Reshaping a nanobody against an OB-fold protein

An arginine on one of the target's strands met the starting nanobody with its whole length, offering its charge to an aspartate, its side chain to a tyrosine and its backbone to a glycine. It belonged to an OB-fold nucleic acid binding domain-containing protein from an Acidobacteriota bacterium. The structures and binding effects described here may look convincing, but all were computed rather than measured.

Target sequence: MTVATGPGLGGVLLLGLLAGAAPAAGHHAFSAEFDADRPLRLVGTVSRTEWINPHSWIHVDVEGEDGEVVTWAIECGAPNALMRRGLNKNSVPVGTELVIDGFGAKNGSNTANARDITFPDGSQFFVGSSGIGAPYERR

Starting nanobody: QVQLQESGGGLVQAGGSLRLSCKASGITSYFPYATWYRQAPGKERELVALILGRRSTYTVDSVKGRFTISRDNVQNTVYLEMNNLKPEDTAVYYCNAALNGVVEDYWGQGTQVTVSS

Co-folded model of the target and the binder:
């Protein structure tokens, strides 16, 4: 049977609909990429930020025990959600030292999902995503 | 394993000075995050000062201008310099520190500071 007009190709349209449902996979972004059982804390220096939908990103340079510096990509909530919580792109300039509390990636990469960030003056902000499967709640 | 040992506490008259030390053993580098807490009798443990990364320090308003946190990465020691001490500074002072990549903190046993009038 060719791809043309066989009854089995009615399933091709259904597959097209299933592929159209792929945008809803954003509901699984946390548990697809991050592990709630791998909590972590990072102290790093901001090297770059990205204030884009659906997630803001903060990139931090982290020094390990051996003195090697590794850049971590930190996923945060959407820009408008962070802005409602008091954060915008001007709040996190390059060179800022931060404490990041969150969760590590399942694949072991230098990527984390942030729950909270703490600034050098001790102020702390909830920066978590509203994504499905995230273990954190507002306090 | 990793252990923190506080020292430098004691009895001092109001207006006096003390320098607390928190020496780390069982590590090969520095702690990127270290904090001094204190606990007075019948009160909750409270933040006093923190050092973050290589350069950033913070002290709470009640001790700002009187207390200074610093460290010596060669000696793996964190300090709390306490000046112009007041009776309300009387507490057990605890050192807390953490390594990157884990959530586990290390705590010292505490050192008593008593400020007499």

Residues were numbered sequentially along each chain, without an antibody scheme, making that arginine R41. Of the nanobody's binding loops, CDR3 lay along the target strand from P39 to V43, CDR2 covered G95 to V99 and the loop at P120, and CDR1 reached from V43 toward the acidic E63 and E65. Each design was made from, and compared with, the best so far, called the working design.

The first design changed T to V at position 28 and L to E at position 52. The threonine had only grazed target E65, while the leucine had nestled among target V43, E97, L98, V99 and P120. The result was a large predicted loss, with no reliable bound arrangement. A carboxylate was probably unwelcome on a greasy patch beside another acid, though the substitutions were not tested separately.

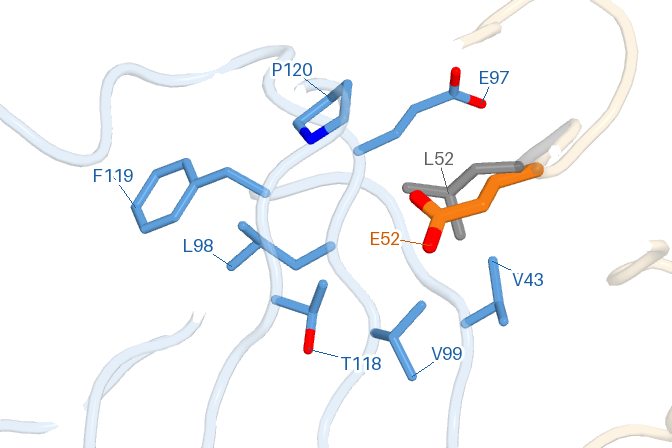
L to E at position 52, overlaid on the earlier pose, with the old side chain gray, the new one orange and target residues including V43, E97 and V99 blue. Each close-up shows one of several predicted models, with close polar atoms joined by dashes; the text follows the consensus of the predictions, so the two can differ.

Next came T to W at position 57 and N to L at position 100. The threonine had brushed target P120; the asparagine had hydrogen-bonded to the backbone of target V43 and E63 and rested against V43 and V62. This was a poorer predicted binder, and its placement was uncertain. Leucine's side chain cannot form hydrogen bonds, which may have mattered, as may the bulk of tryptophan.

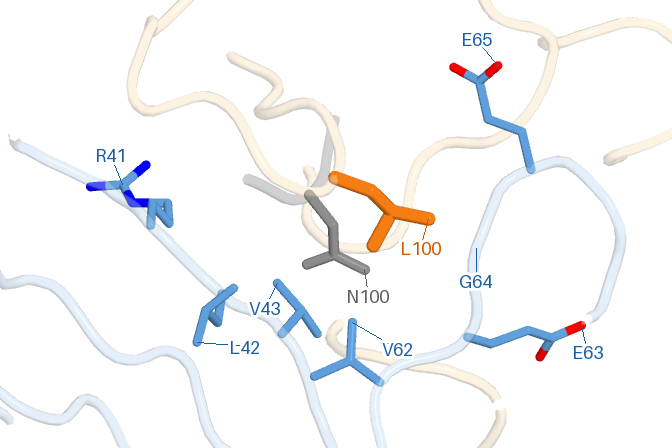
N to L at position 100, near target V43, V62 and E63.

Another design changed G to Y at position 53, where the glycine had made glancing contact with target V43 and E97. It was expected to be a much weaker binder, and no convincing complex emerged. CDR2 may have lacked room for a ring, or needed a backbone shape that glycine adopts easily.

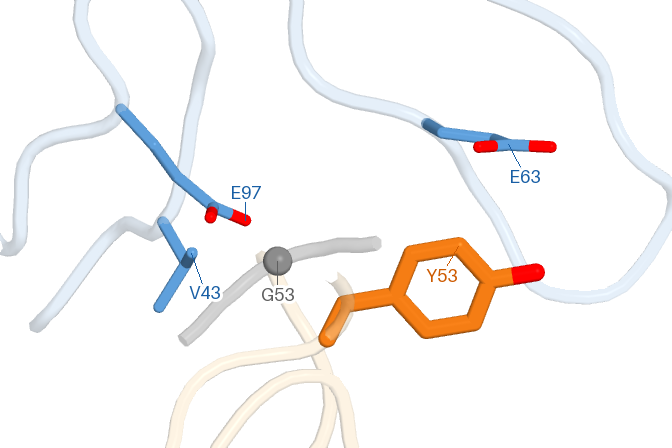
G to Y at position 53, with target V43, E63 and E97.

In CDR3, G to Y at position 101 was paired with V to Y at position 102. The glycine had bonded backbone to backbone with target R41, and the valine had skimmed L40 and R41. The pair gave a predicted gain and became the working design. Binder Y101 kept the hydrogen bond and laid its ring against target L42, V62 and W72, while binder Y102 hardly met the target. Covering that hydrophobic patch seemed the likelier benefit, although neither tyrosine was tried alone.

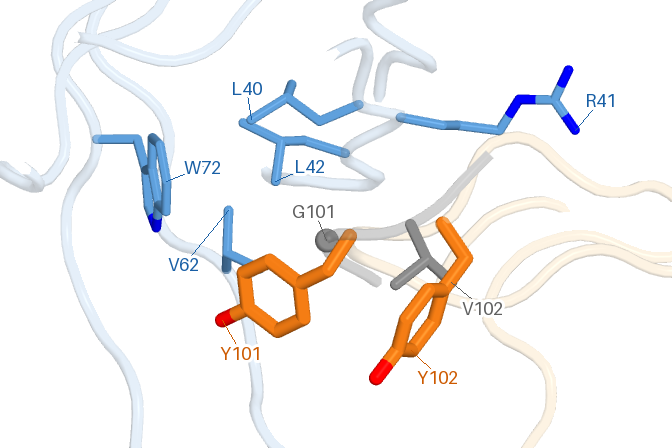
G to Y at position 101 and V to Y at position 102, with target R41, L42, V62 and W72.

Y to R at position 30 replaced a CDR1 tyrosine that by then only just reached target E63. Predicted binding was about the same, and the tyrosine stayed. The arginine formed a salt bridge with E63, but binder A98 and N100 lost their packing against target R41 and V43, respectively. Those changes may have cancelled out.

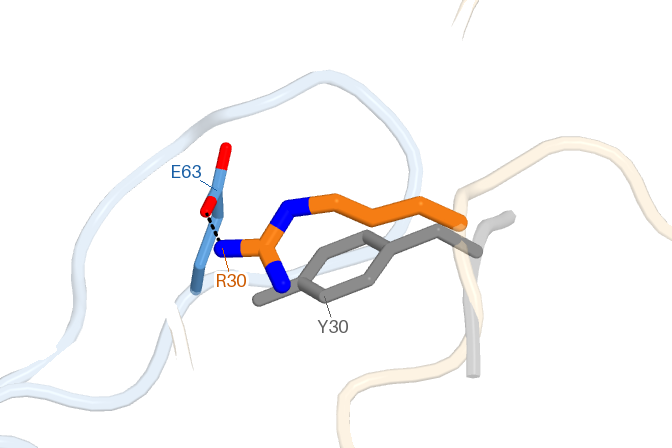
Y to R at position 30, beside target E63.

Nearby, P to V at position 32 altered a residue that had sat against target V43. A large predicted loss followed, and the nanobody could not be placed with confidence. Since valine is also hydrophobic, proline's particular shape or its restraint on the backbone was probably what counted.

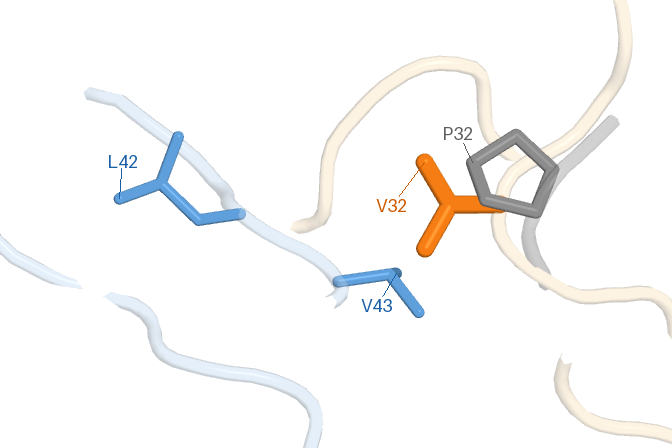
P to V at position 32, overlaid on the earlier pose beside target L42 and V43.

The next design combined A to I at position 98 with Y to L at position 101. The alanine had touched target R41, and the tyrosine had covered L42, V62 and W72. Expected binding was essentially unchanged, so neither was kept. The isoleucine reached target V43 as well as R41, while the leucine held the backbone bond and met L42 and W72 but not V62. Extra packing at one position may have offset less at the other.

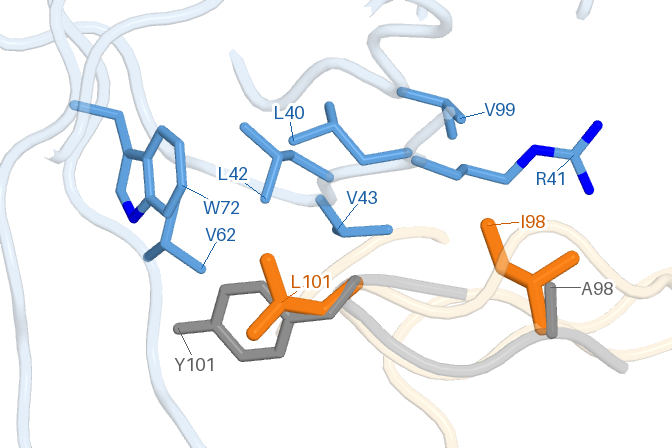
Y to L at position 101 and A to I at position 98, with target R41, L42, V43, V62 and W72.

Back in CDR1, S to T at position 29 accompanied P to Y at position 32. The serine had leaned on target E65, and the proline on target V43. This was a far poorer predicted binder, with no trustworthy fit to the target. Given the earlier valine result, losing the proline was the likelier cause, though the threonine could have contributed.

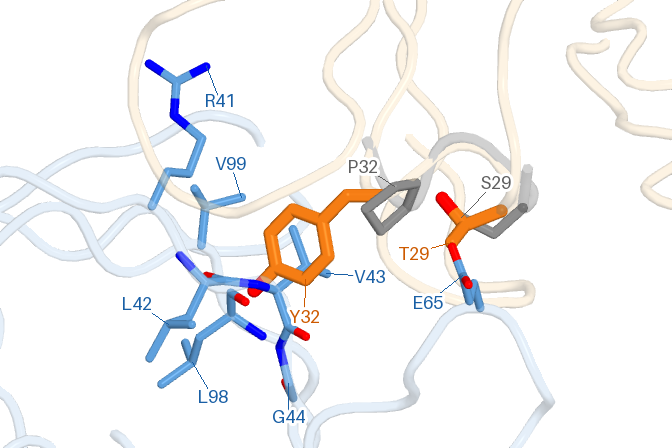
P to Y at position 32 and S to T at position 29, overlaid on the earlier pose near target V43, E65 and V99.

Then came L to R at position 99, where the leucine had made only faint contact with target R41. This was a better predicted binder and was carried forward. Binder R99 formed a salt bridge with target E65, and binder I27 settled against the same glutamate. A little-used side chain had apparently become a charge partner for the target's acidic loop.

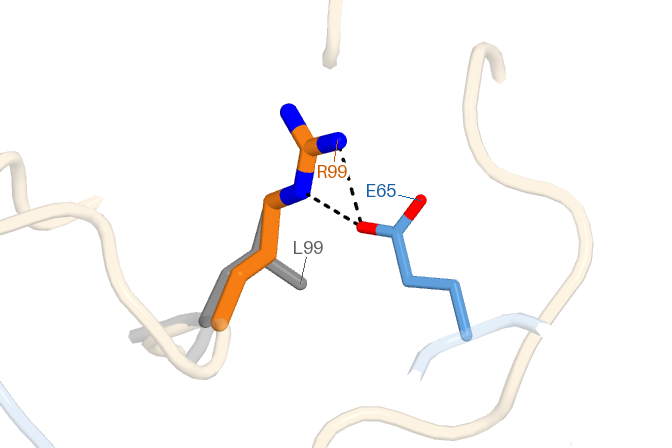
L to R at position 99, beside target E65.

In CDR2, R to F at position 54 came with R to L at position 55. Both arginines had bonded to target E97 through their backbones. The first had also paired with target E63, while the second had lain against E97 and hydrogen-bonded to the backbone of G95. The outcome was a predicted loss. Of those contacts, only the backbone bonds to E97 survived, suggesting that this acidic stretch suited charged, hydrogen-bonding side chains better than greasy ones.

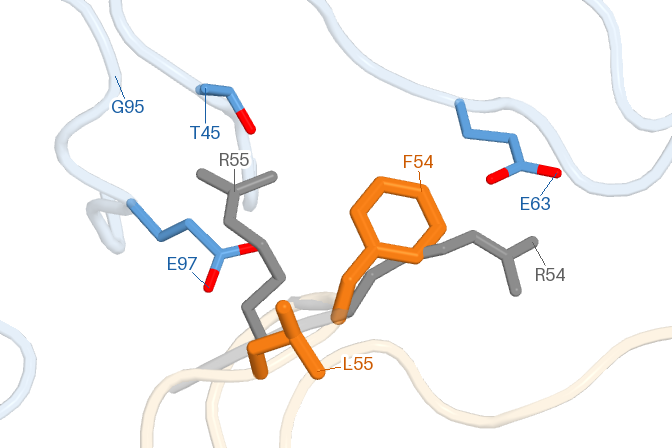
R to F at position 54 and R to L at position 55, with target E63, G95 and E97.

Y to H at position 33 was tried with L to F at position 52. The tyrosine had touched target V99, and the leucine V43, E97, L98 and V99. Predicted binding held roughly level, and the working design stood. The histidine added target R41 and V43 to its contacts, and the phenylalanine added F119 and P120. Neighbouring CDR2 residues also gained contacts, while binder N100 lost its packing on target V43. The contacts did not explain why a broader interface brought no benefit.

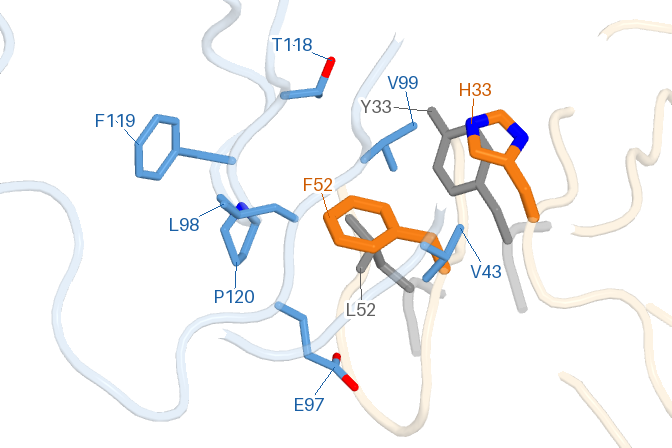
L to F at position 52 and Y to H at position 33, with target V43, V99, F119 and P120.

A to V at position 98 revisited the alanine lying against target R41. The design was expected to be a stronger binder, and the valine was kept. It still touched only R41, so no new partner accounted for the gain; the branched side chain may have fitted more snugly or steadied CDR3.

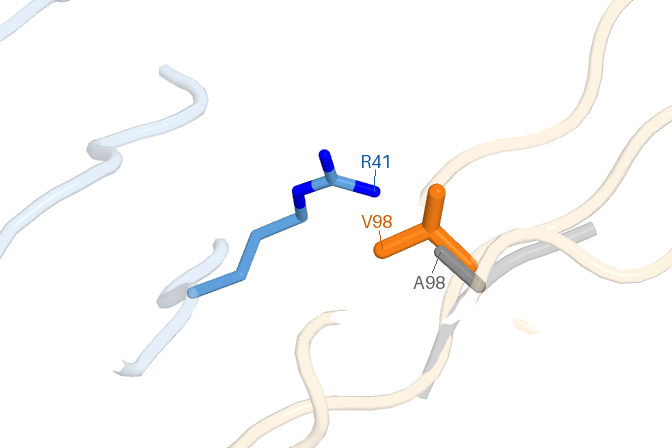
A to V at position 98, beside target R41.

Another pairing changed Y to F at position 58 and V to P at position 103. The tyrosine had rested on target D121, and the valine on P39 and L40. A predicted gain brought both into the working design. The phenylalanine stayed on D121, while the proline kept P39, gave up L40 and made a hydrogen bond from its backbone to target R41. Proline may have held the loop in a shape suited to that bond, but neither substitution was tested alone.

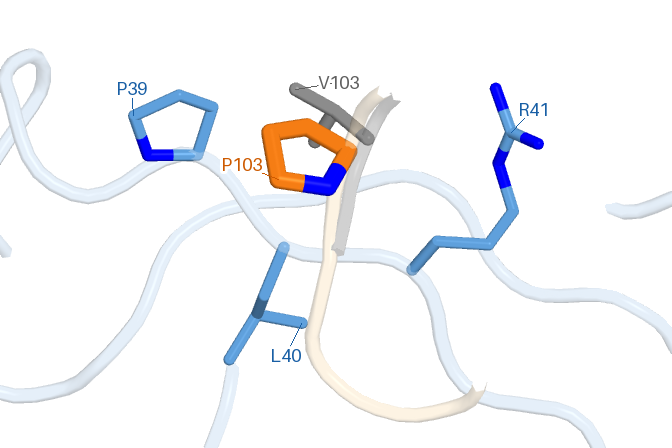
V to P at position 103, with target P39, L40 and R41.

L to Q at position 52 was then combined with R to T at position 54. The leucine had covered target E97, L98 and V99, and the arginine had bonded to E63 and E97. Together they produced a large predicted loss. The glutamine hydrogen-bonded to the backbone of target E97 and L98 but left V99, the threonine found no steady partner, and binder R55 lost its hold on G95 and E97. The new bonds apparently could not make up for the disruption across CDR2.

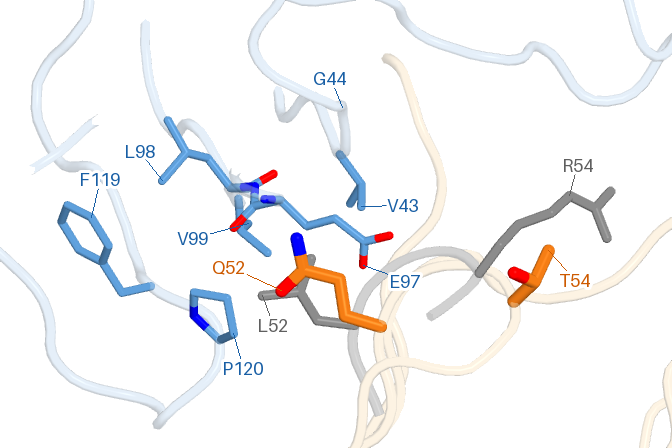
L to Q at position 52 and R to T at position 54, with target V43, E97, L98 and V99.

The following design changed Y to L at both positions 33 and 101. The first tyrosine had met target V99, and the second L42, V62 and W72. It was expected to be a weaker binder. Binder L33 scarcely reached the target, L101 again missed target V62, and P103 lost its bond to R41. The shorter side chains probably covered the surface less well, though their shares of the loss could not be separated.

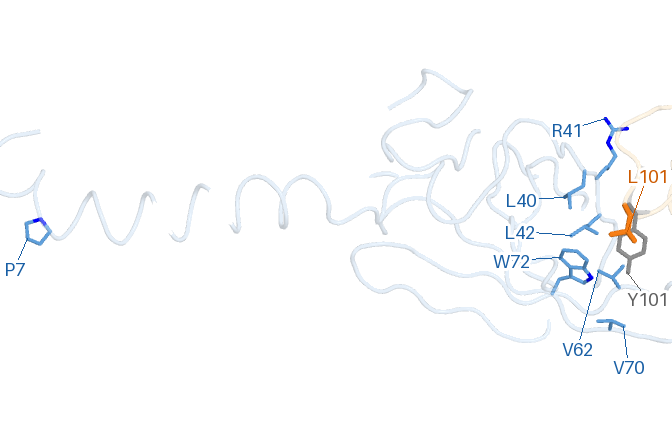
Y to L at position 101, with target R41, L42, V62 and W72.

S to D at position 29 came with L to R at position 52. The serine had sat against target E65, and the leucine against E97, L98 and V99. This was a much poorer predicted binder, without a dependable bound position. The aspartate may have repelled E65, and the arginine may have been ill suited to the hydrophobic patch despite the nearby E97.

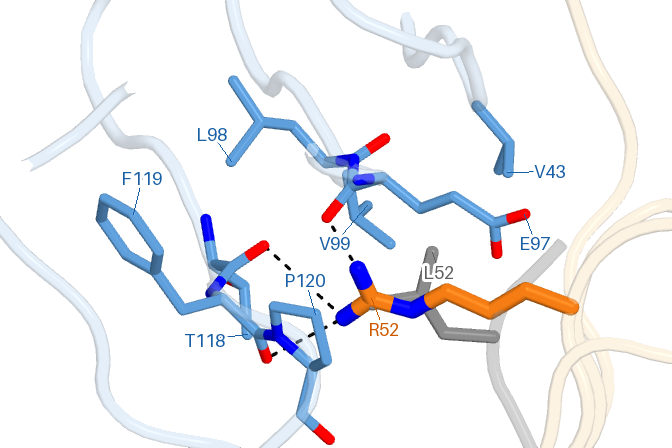
L to R at position 52, with target V43, E97, L98 and V99.

The best design overall carried F58, V98, R99, Y101, Y102 and P103, all but the first in CDR3. It was a far better predicted binder than the starting nanobody, and its interface was modelled with confidence.

Final nanobody: QVQLQESGGGLVQAGGSLRLSCKASGITSYFPYATWYRQAPGKERELVALILGRRSTFTVDSVKGRFTISRDNVQNTVYLEMNNLKPEDTAVYYCNAVRNYYPEDYWGQGTQVTVSS

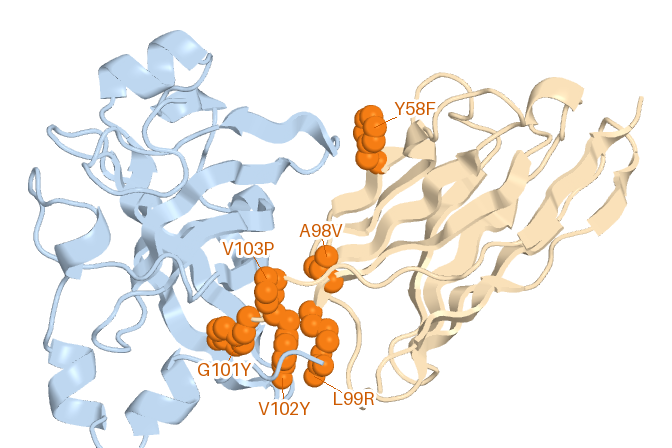
The whole final complex, with the target pale blue, the nanobody pale orange and the side chains that differ from the start as orange spheres.

The predictions favored a binder whose CDR3 gripped target R41 in several ways, with backbone bonds from positions 101 and 103, a valine at 98 and a salt bridge from D105. They favored the designs with a tyrosine at 101 over target L42, V62 and W72, a proline at 103 and a hydrogen-bonding asparagine at 100. Arginines at binder positions 54, 55 and 99 suited target E63, E97 and E65, although another at 30 added nothing overall.

Elsewhere, the predictions favored keeping binder P32 and G53, a ring at 33, and a hydrophobic side chain such as leucine or phenylalanine at 52. The changes to avoid were replacing that proline, putting bulk in place of that glycine and, judging from paired substitutions, stripping the CDR2 arginines or making position 52 polar or charged.